The starting design is an 89-residue minibinder that sits against the β-sheet and C-terminal end of its target, a bacterial DUF4242 domain-containing protein.

Target sequence: MANYVVERYLPGITPEQLVAAAGNAKRTTAEMTREGTPVRYLRSTFIPGEEKCFCLFEGLSADAVKAANERAQIPFERVVEATHVASEDLS

Starting design: SKALAELEEKKGFTKADIKKLFRIARRRLREILKKLKGGDDSVNIDDYEVELFFDPKESTFLAFAVKDNGEAAATYINFYPGDANKPDQ

Co-folded model of the target and the binder:
């Protein structure tokens, strides 16, 4: 399993639509996992000033993450495998 | 973490590089949040969780600041191994 960032341009999207889209992504990925395609929606970061959303997934492959987004009918620009770097105590 | 070890061992970033990267990220994200909040100088980046994602294809870092109330900001940072030894961008 690897981490994937899905980049999206969502012009005009409302907060209610964002919540609905996140719920749809969560349900769709849970369904796909039960069907034997491991993929999990983790969270979204929406940047209002740019109307951009960055959604984090775990998945078996980029293709699995793409399929989840197509099945959920959530638009996206690209799916990029990305290494998550967390802050550590660098004392 | 495994991600930090990979950056150091396989991509050539030092701990000093990663420290500087987080400092730059926190500074830039604070300025974005300040703008989003109408120029609020009291914005404290410590109220946010700061995360980085390294995109090796673009050789860039995607930095996020997120708060549990839904406030968020993001920026891209060009940062290369050895940049800790160079002036800030």
């Amino acid at each position: 399993m690897a981490n994937y960032v899905v980049e999206r341009y969502l012009p005009g999207i409302t907060p209610e639509q964002l919540v609905a889209a996140a719920g749809n992504a969560k349900r769709t990925t849970a369904e796909m996992t039960r069907e034997g395609t491991p993929v999990r929606y983790l969270r979204s970061t929406f940047i209002p000033g740019e109307e951009k959303c960055f959604c984090l997934f775990e998945g078996l492959s980029a293709d699995a993450v793409k399929a989840a987004n197509e099945r959920a009918q959530i638009p996206f620009e690209r799916v990029v495998e990305a290494t998550h770097v967390a802050s550590e105590d660098l004392s | 973490s495994k991600a930090l070890a990979e950056l150091e061992e396989k991509k050539g970033f030092t701990k000093a590089d990663i420290k500087k990267l987080f400092r730059i990220a926190r500074r830039r994200l604070r300025e974005i949040l300040k703008k989003l909040k109408g120029g609020d100088d009291s914005v404290n980046i410590d109220d946010y969780e700061v995360e980085l994602f390294f995109d090796p294809k673009e050789s860039t870092f995607l930095a996020f600041a997120v708060k549990d109330n839904g406030e968020a900001a993001a920026t891209y940072i060009n940062f290369y191994p050895g940049d800790a030894n160079k002036p800030d961008q």

All structures and binding changes here are computed by modelling each variant's interface, not measured.

The binder's first strand pairs with a target strand through backbone hydrogen bonds, from binder Leu52 and Phe54 to target Val85 and Thr83, respectively. Between them, binder Phe53 rests against target Val5, Leu56, Ala82 and His84. On either side, binder Glu51 forms a salt bridge with target Arg43, and binder Asp55 meets target Val80. From the next two strands, binder Leu62, Phe64, Ala74 and Tyr76 cover target Thr45, Ile47 and Phe54. The binder's helices add Leu4, Leu7, Ile18 and Phe22, lying along target Val85 to Leu90.

Round 1 tries L4F, in the first helix, and its predicted effect on binding is neutral. Leucine contacts target Val85, whereas the larger ring lies against Asp89 and Leu90, apparently an even trade. The start remains the working design.

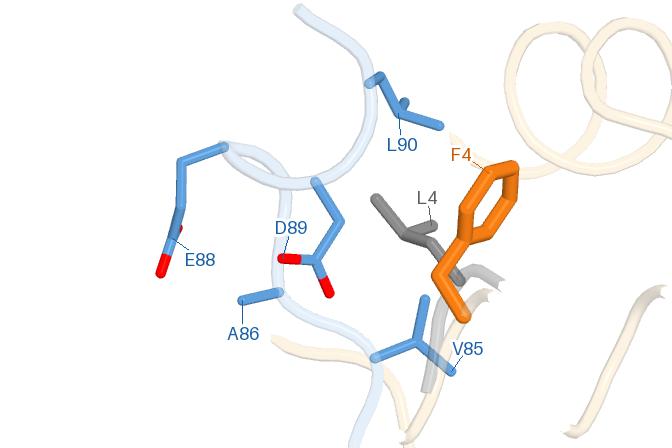
L4F near target Val85, Asp89 and Leu90, with the old side chain in gray, the new one in orange and target residues in blue. Each close-up shows one of several predicted models, with close polar atoms joined by dashes; only those that persist from model to model count as bonds in the text.

If Y76N is applied in round 2, predicted binding stays flat. On the third strand, tyrosine leans on target Phe54, while the short, polar asparagine finds no lasting partner. Binder Leu62 also loses that target ring, so both contacts seem dispensable here. Tyr76 stays.

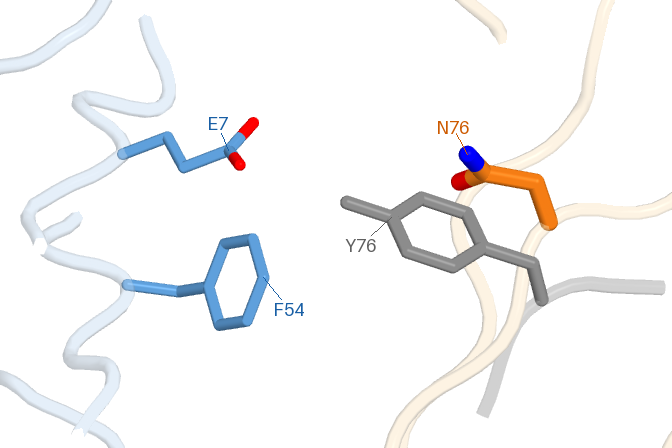
Y76N beside target Glu7 and Phe54.

Once A72V is in the sequence, in round 3, expected affinity is far lower. This third-strand alanine just grazes target Thr45, Phe46 and Ile47. With valine the binder cannot be placed reliably, so there are no new contacts to read, though a branched side chain may simply not fit. Ala72 is retained.

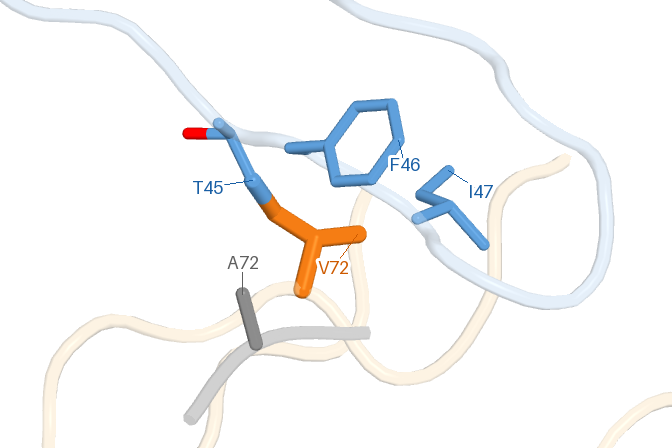
A72V with target Thr45, Phe46 and Ile47.

The S1R variant of round 4 shows essentially unchanged binding in the model. Neither serine nor arginine holds on to the target from the binder's N-terminus, so the added charge seems to go unused, and it is dropped.

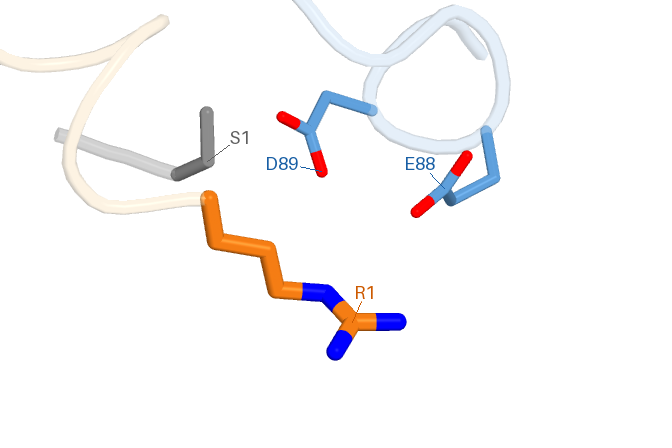
S1R near target Glu88 and Asp89.

In round 5, computed binding by the K19E variant resembles that of the working design. From the second helix, glutamate settles against target Leu90, which lysine only brushes, while binder Tyr76 parts from target Phe54. The site appears to tolerate either charge, and Lys19 stays.

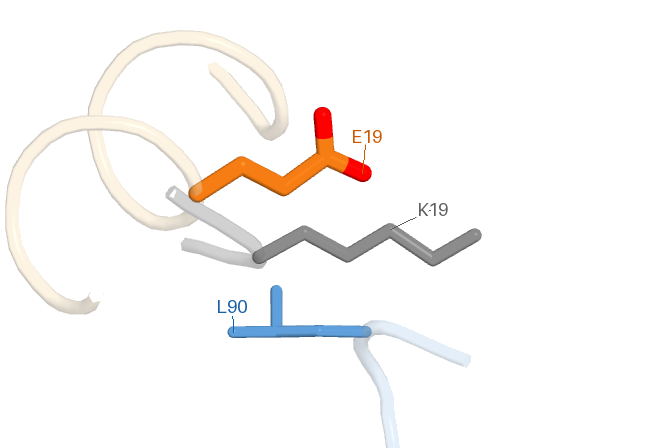
K19E next to target Leu90.

Round 6 brings F61W, whose predicted effect on binding is favorable. On the second strand, phenylalanine has no stable target contact, but the larger indole reaches target Val85. Binder Leu7 also gains contact with target Thr83, and binder Asp55 forms a salt bridge with target Arg78. Fuller burial of the hydrophobic valine plausibly contributes. F61W joins the working design.

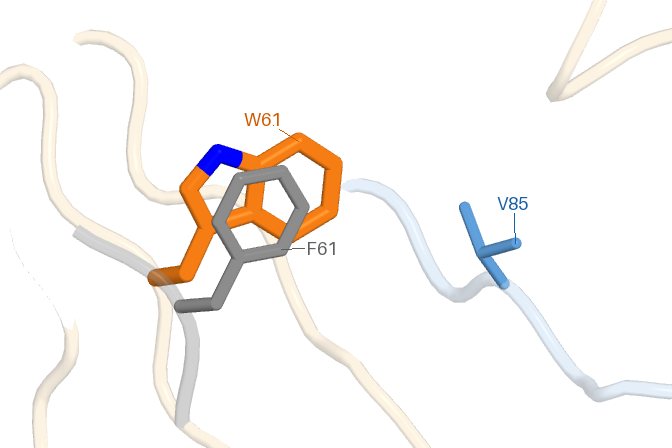
F61W next to target Val85.

With F54W applied in round 7, modelled binding holds level. Either residue hydrogen-bonds to target Thr83 through its backbone, which may be why ring size matters little. Binder Ala74 loses contact with the target's own Phe54 at no evident cost. The substitution is set aside.

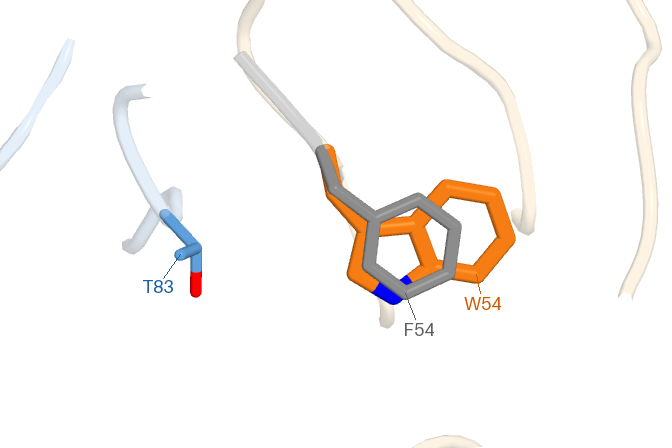
The binder's F54W beside target Thr83.

Once round 8 puts K11Y in place, predicted affinity is higher. Lysine on the first helix makes no persistent contact, whereas tyrosine skims target Thr83, and binder Leu7 picks up target Val85. These small changes leave open whether adding the ring or removing the lysine matters. K11Y is carried forward.

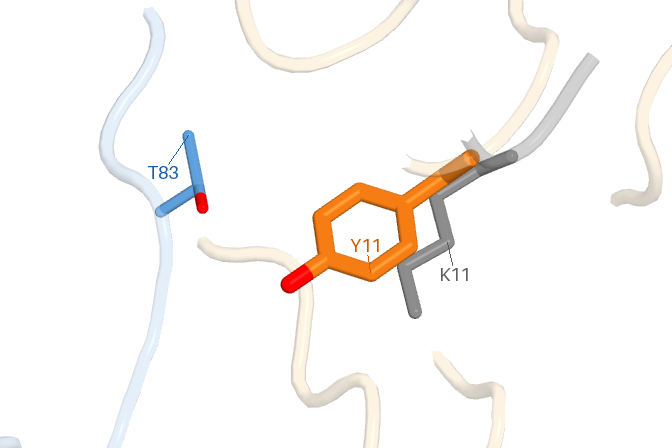
K11Y near target Thr83.

In round 9, the F53W variant shows reduced binding in the prediction. Tryptophan keeps phenylalanine's contacts with target Val5, Leu56, Ala82 and His84 and adds Asn3. Touching more need not mean fitting better: the bulkier ring may strain this largely hydrophobic pocket or the adjacent strand pairing. Phe53 stays.

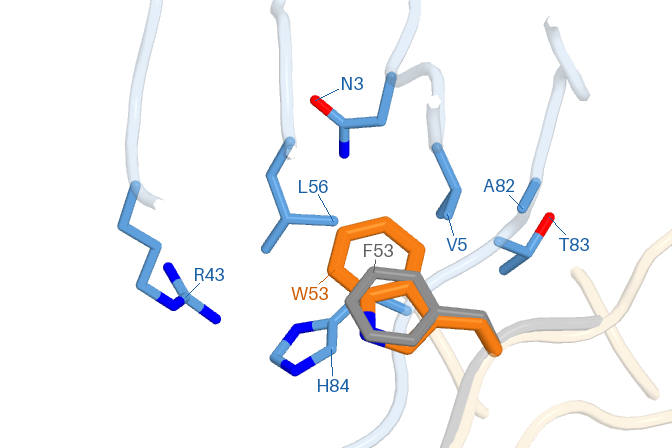
F53W among target Asn3, Val5, Leu56, Ala82 and His84.

Computed binding by round 10's Y11N variant is close to that of the working design. The light touch on target Thr83 disappears, as does binder Leu7's contact with target Val85. Since asparagine serves about as well, the gain in round 8 probably owes more to losing lysine than to aromatic packing. Tyr11 remains.

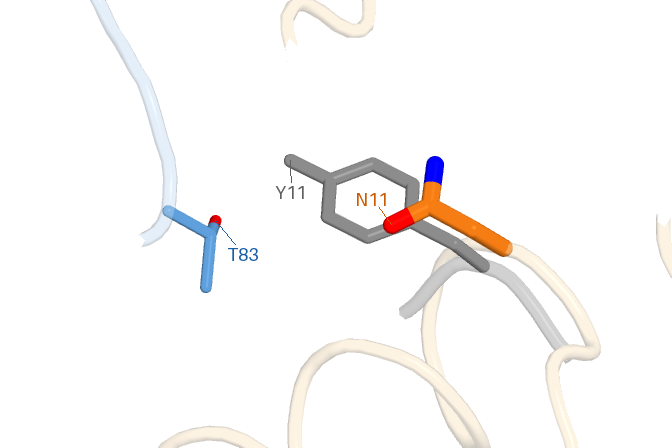
Y11N near target Thr83.

For D55E, in round 11, the modelled effect on binding is favorable. Both acids form a salt bridge from the first strand to target Arg78 and lie against Val80. Elsewhere, binder Tyr76 gains a hydrogen bond to target Arg78, and binder Val66 leaves target Thr45. The extra methylene may let the charges pair more comfortably. D55E is adopted.

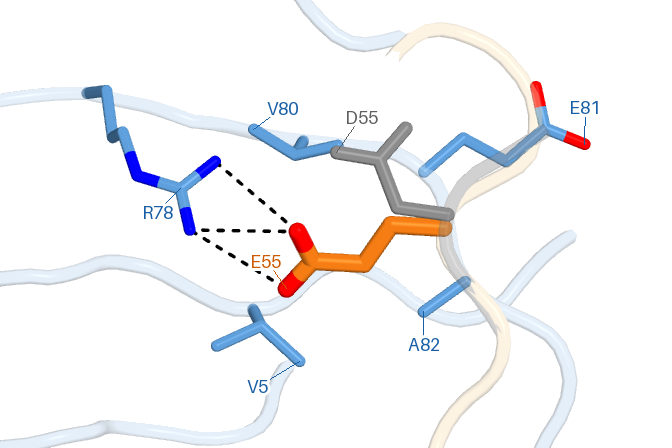
D55E with target Arg78 and Val80.

If A3H is introduced in round 12, predicted binding goes down. Alanine on the first helix lies just within reach of target Thr83, His84, Val85 and Asp89. Histidine grazes only His84, and binder Glu6 loses its hydrogen bond to target Thr83, suggesting that the bulk nudges the helix away. Ala3 is kept.

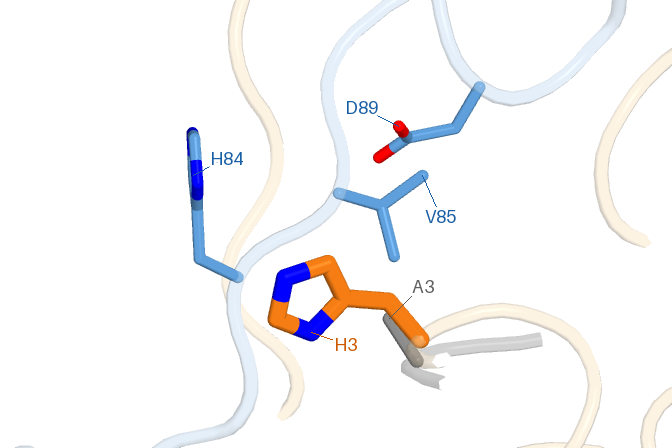
A3H facing target His84, Val85 and Asp89.

With K15Y in the sequence for round 13, expected affinity is about the same. Either second-helix residue rests on target Leu90 and hydrogen-bonds to its backbone, so tyrosine seems merely to take over lysine's job. Binder Leu7 again loses target Val85 without apparent penalty. Lys15 stays.

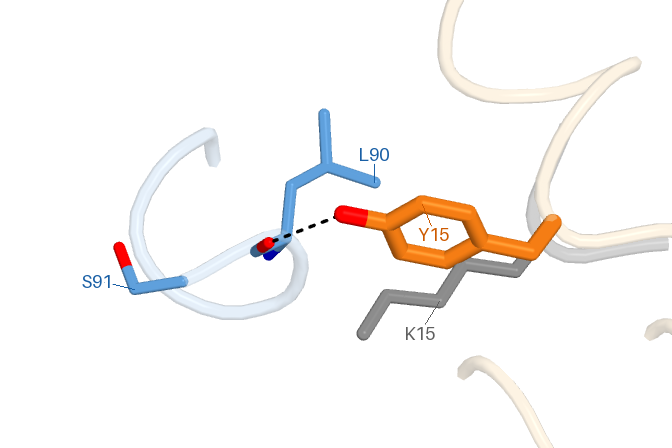
K15Y beside target Leu90 and Ser91.

The F53L variant of round 14 shows weaker computed binding. Leucine still meets target Val5, Ala82 and His84 but no longer reaches Leu56, and a new contact between binder Ala72 and target Ile47 does not compensate. Together with round 9, this suggests a pocket sized for phenylalanine, which is retained.

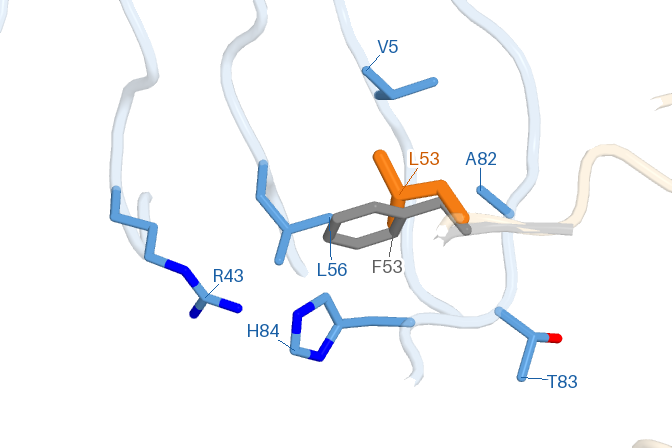
F53L among target Val5, Leu56, Ala82 and His84.

In round 15, predicted binding by the L36Q variant surpasses that of the working design. Leucine on the second helix has no regular target partner, and glutamine only brushes target Ile47. A polar side chain may suit the interface rim, but the contacts do not explain the gain. L36Q is carried forward.

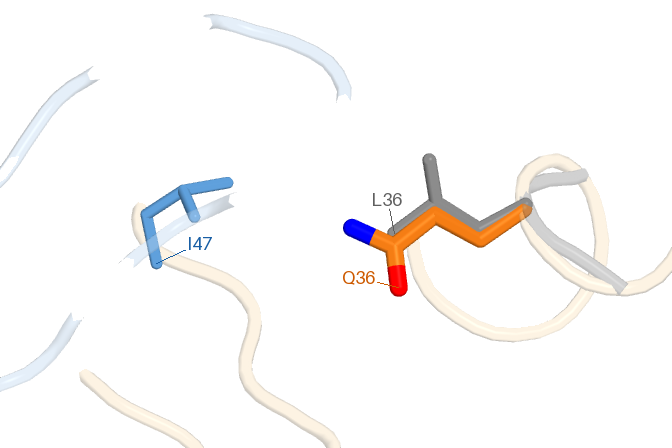
L36Q near target Ile47.

Round 16 tests E51D, and its computed effect on binding is neutral. The shorter acid gives up the first strand's salt bridge to target Arg43 but keeps both its hydrogen bond and its packing with His84, so the bridge appears expendable. Glu51 remains.

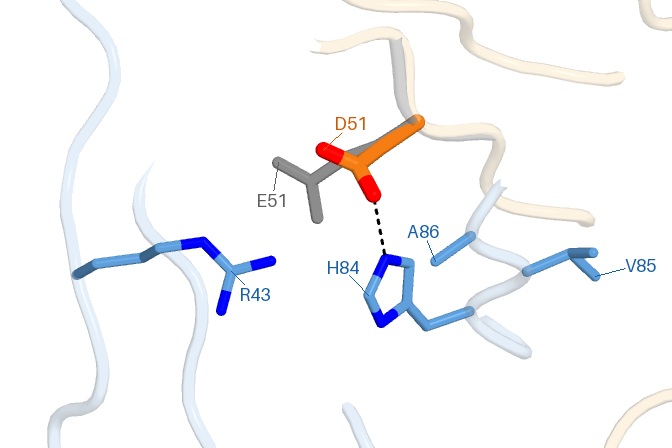
E51D with target Arg43 and His84.

The best design overall is K11Y+L36Q+D55E+F61W. It is predicted to bind far better than the start, and its interface is modelled with confidence.

Final design: SKALAELEEKYGFTKADIKKLFRIARRRLREILKKQKGGDDSVNIDDYEVELFFEPKESTWLAFAVKDNGEAAATYINFYPGDANKPDQ

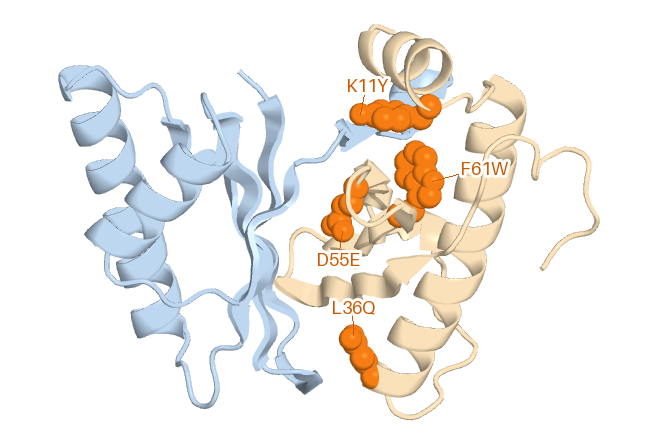
The final complex, with the target in pale blue, the binder in pale orange and side chains that differ from the start as orange spheres.

The predictions favor a binder that pairs its backbone at positions 52 and 54 with target Val85 and Thr83, and fills the neighboring pocket with Phe53. Around that core, binder Trp61, Leu7 and Phe22 give target Val85 hydrophobic cover, the helices gather around target Leu90, and binder Leu62, Phe64 and Ala74 cover target Phe54. Glutamate is preferred to aspartate at binder position 55, although in the final model it keeps only its contact with target Val80, and binder Tyr76 hydrogen-bonds to target Glu7 instead of Arg78. At the binder's rim, uncharged polar groups fare well: tyrosine or asparagine at 11, and glutamine at 36.

The changes to avoid, on these predictions, are tryptophan or leucine at binder position 53 and added bulk where a binder alanine lies close to the target, as with histidine at 3 and, above all, valine at 72.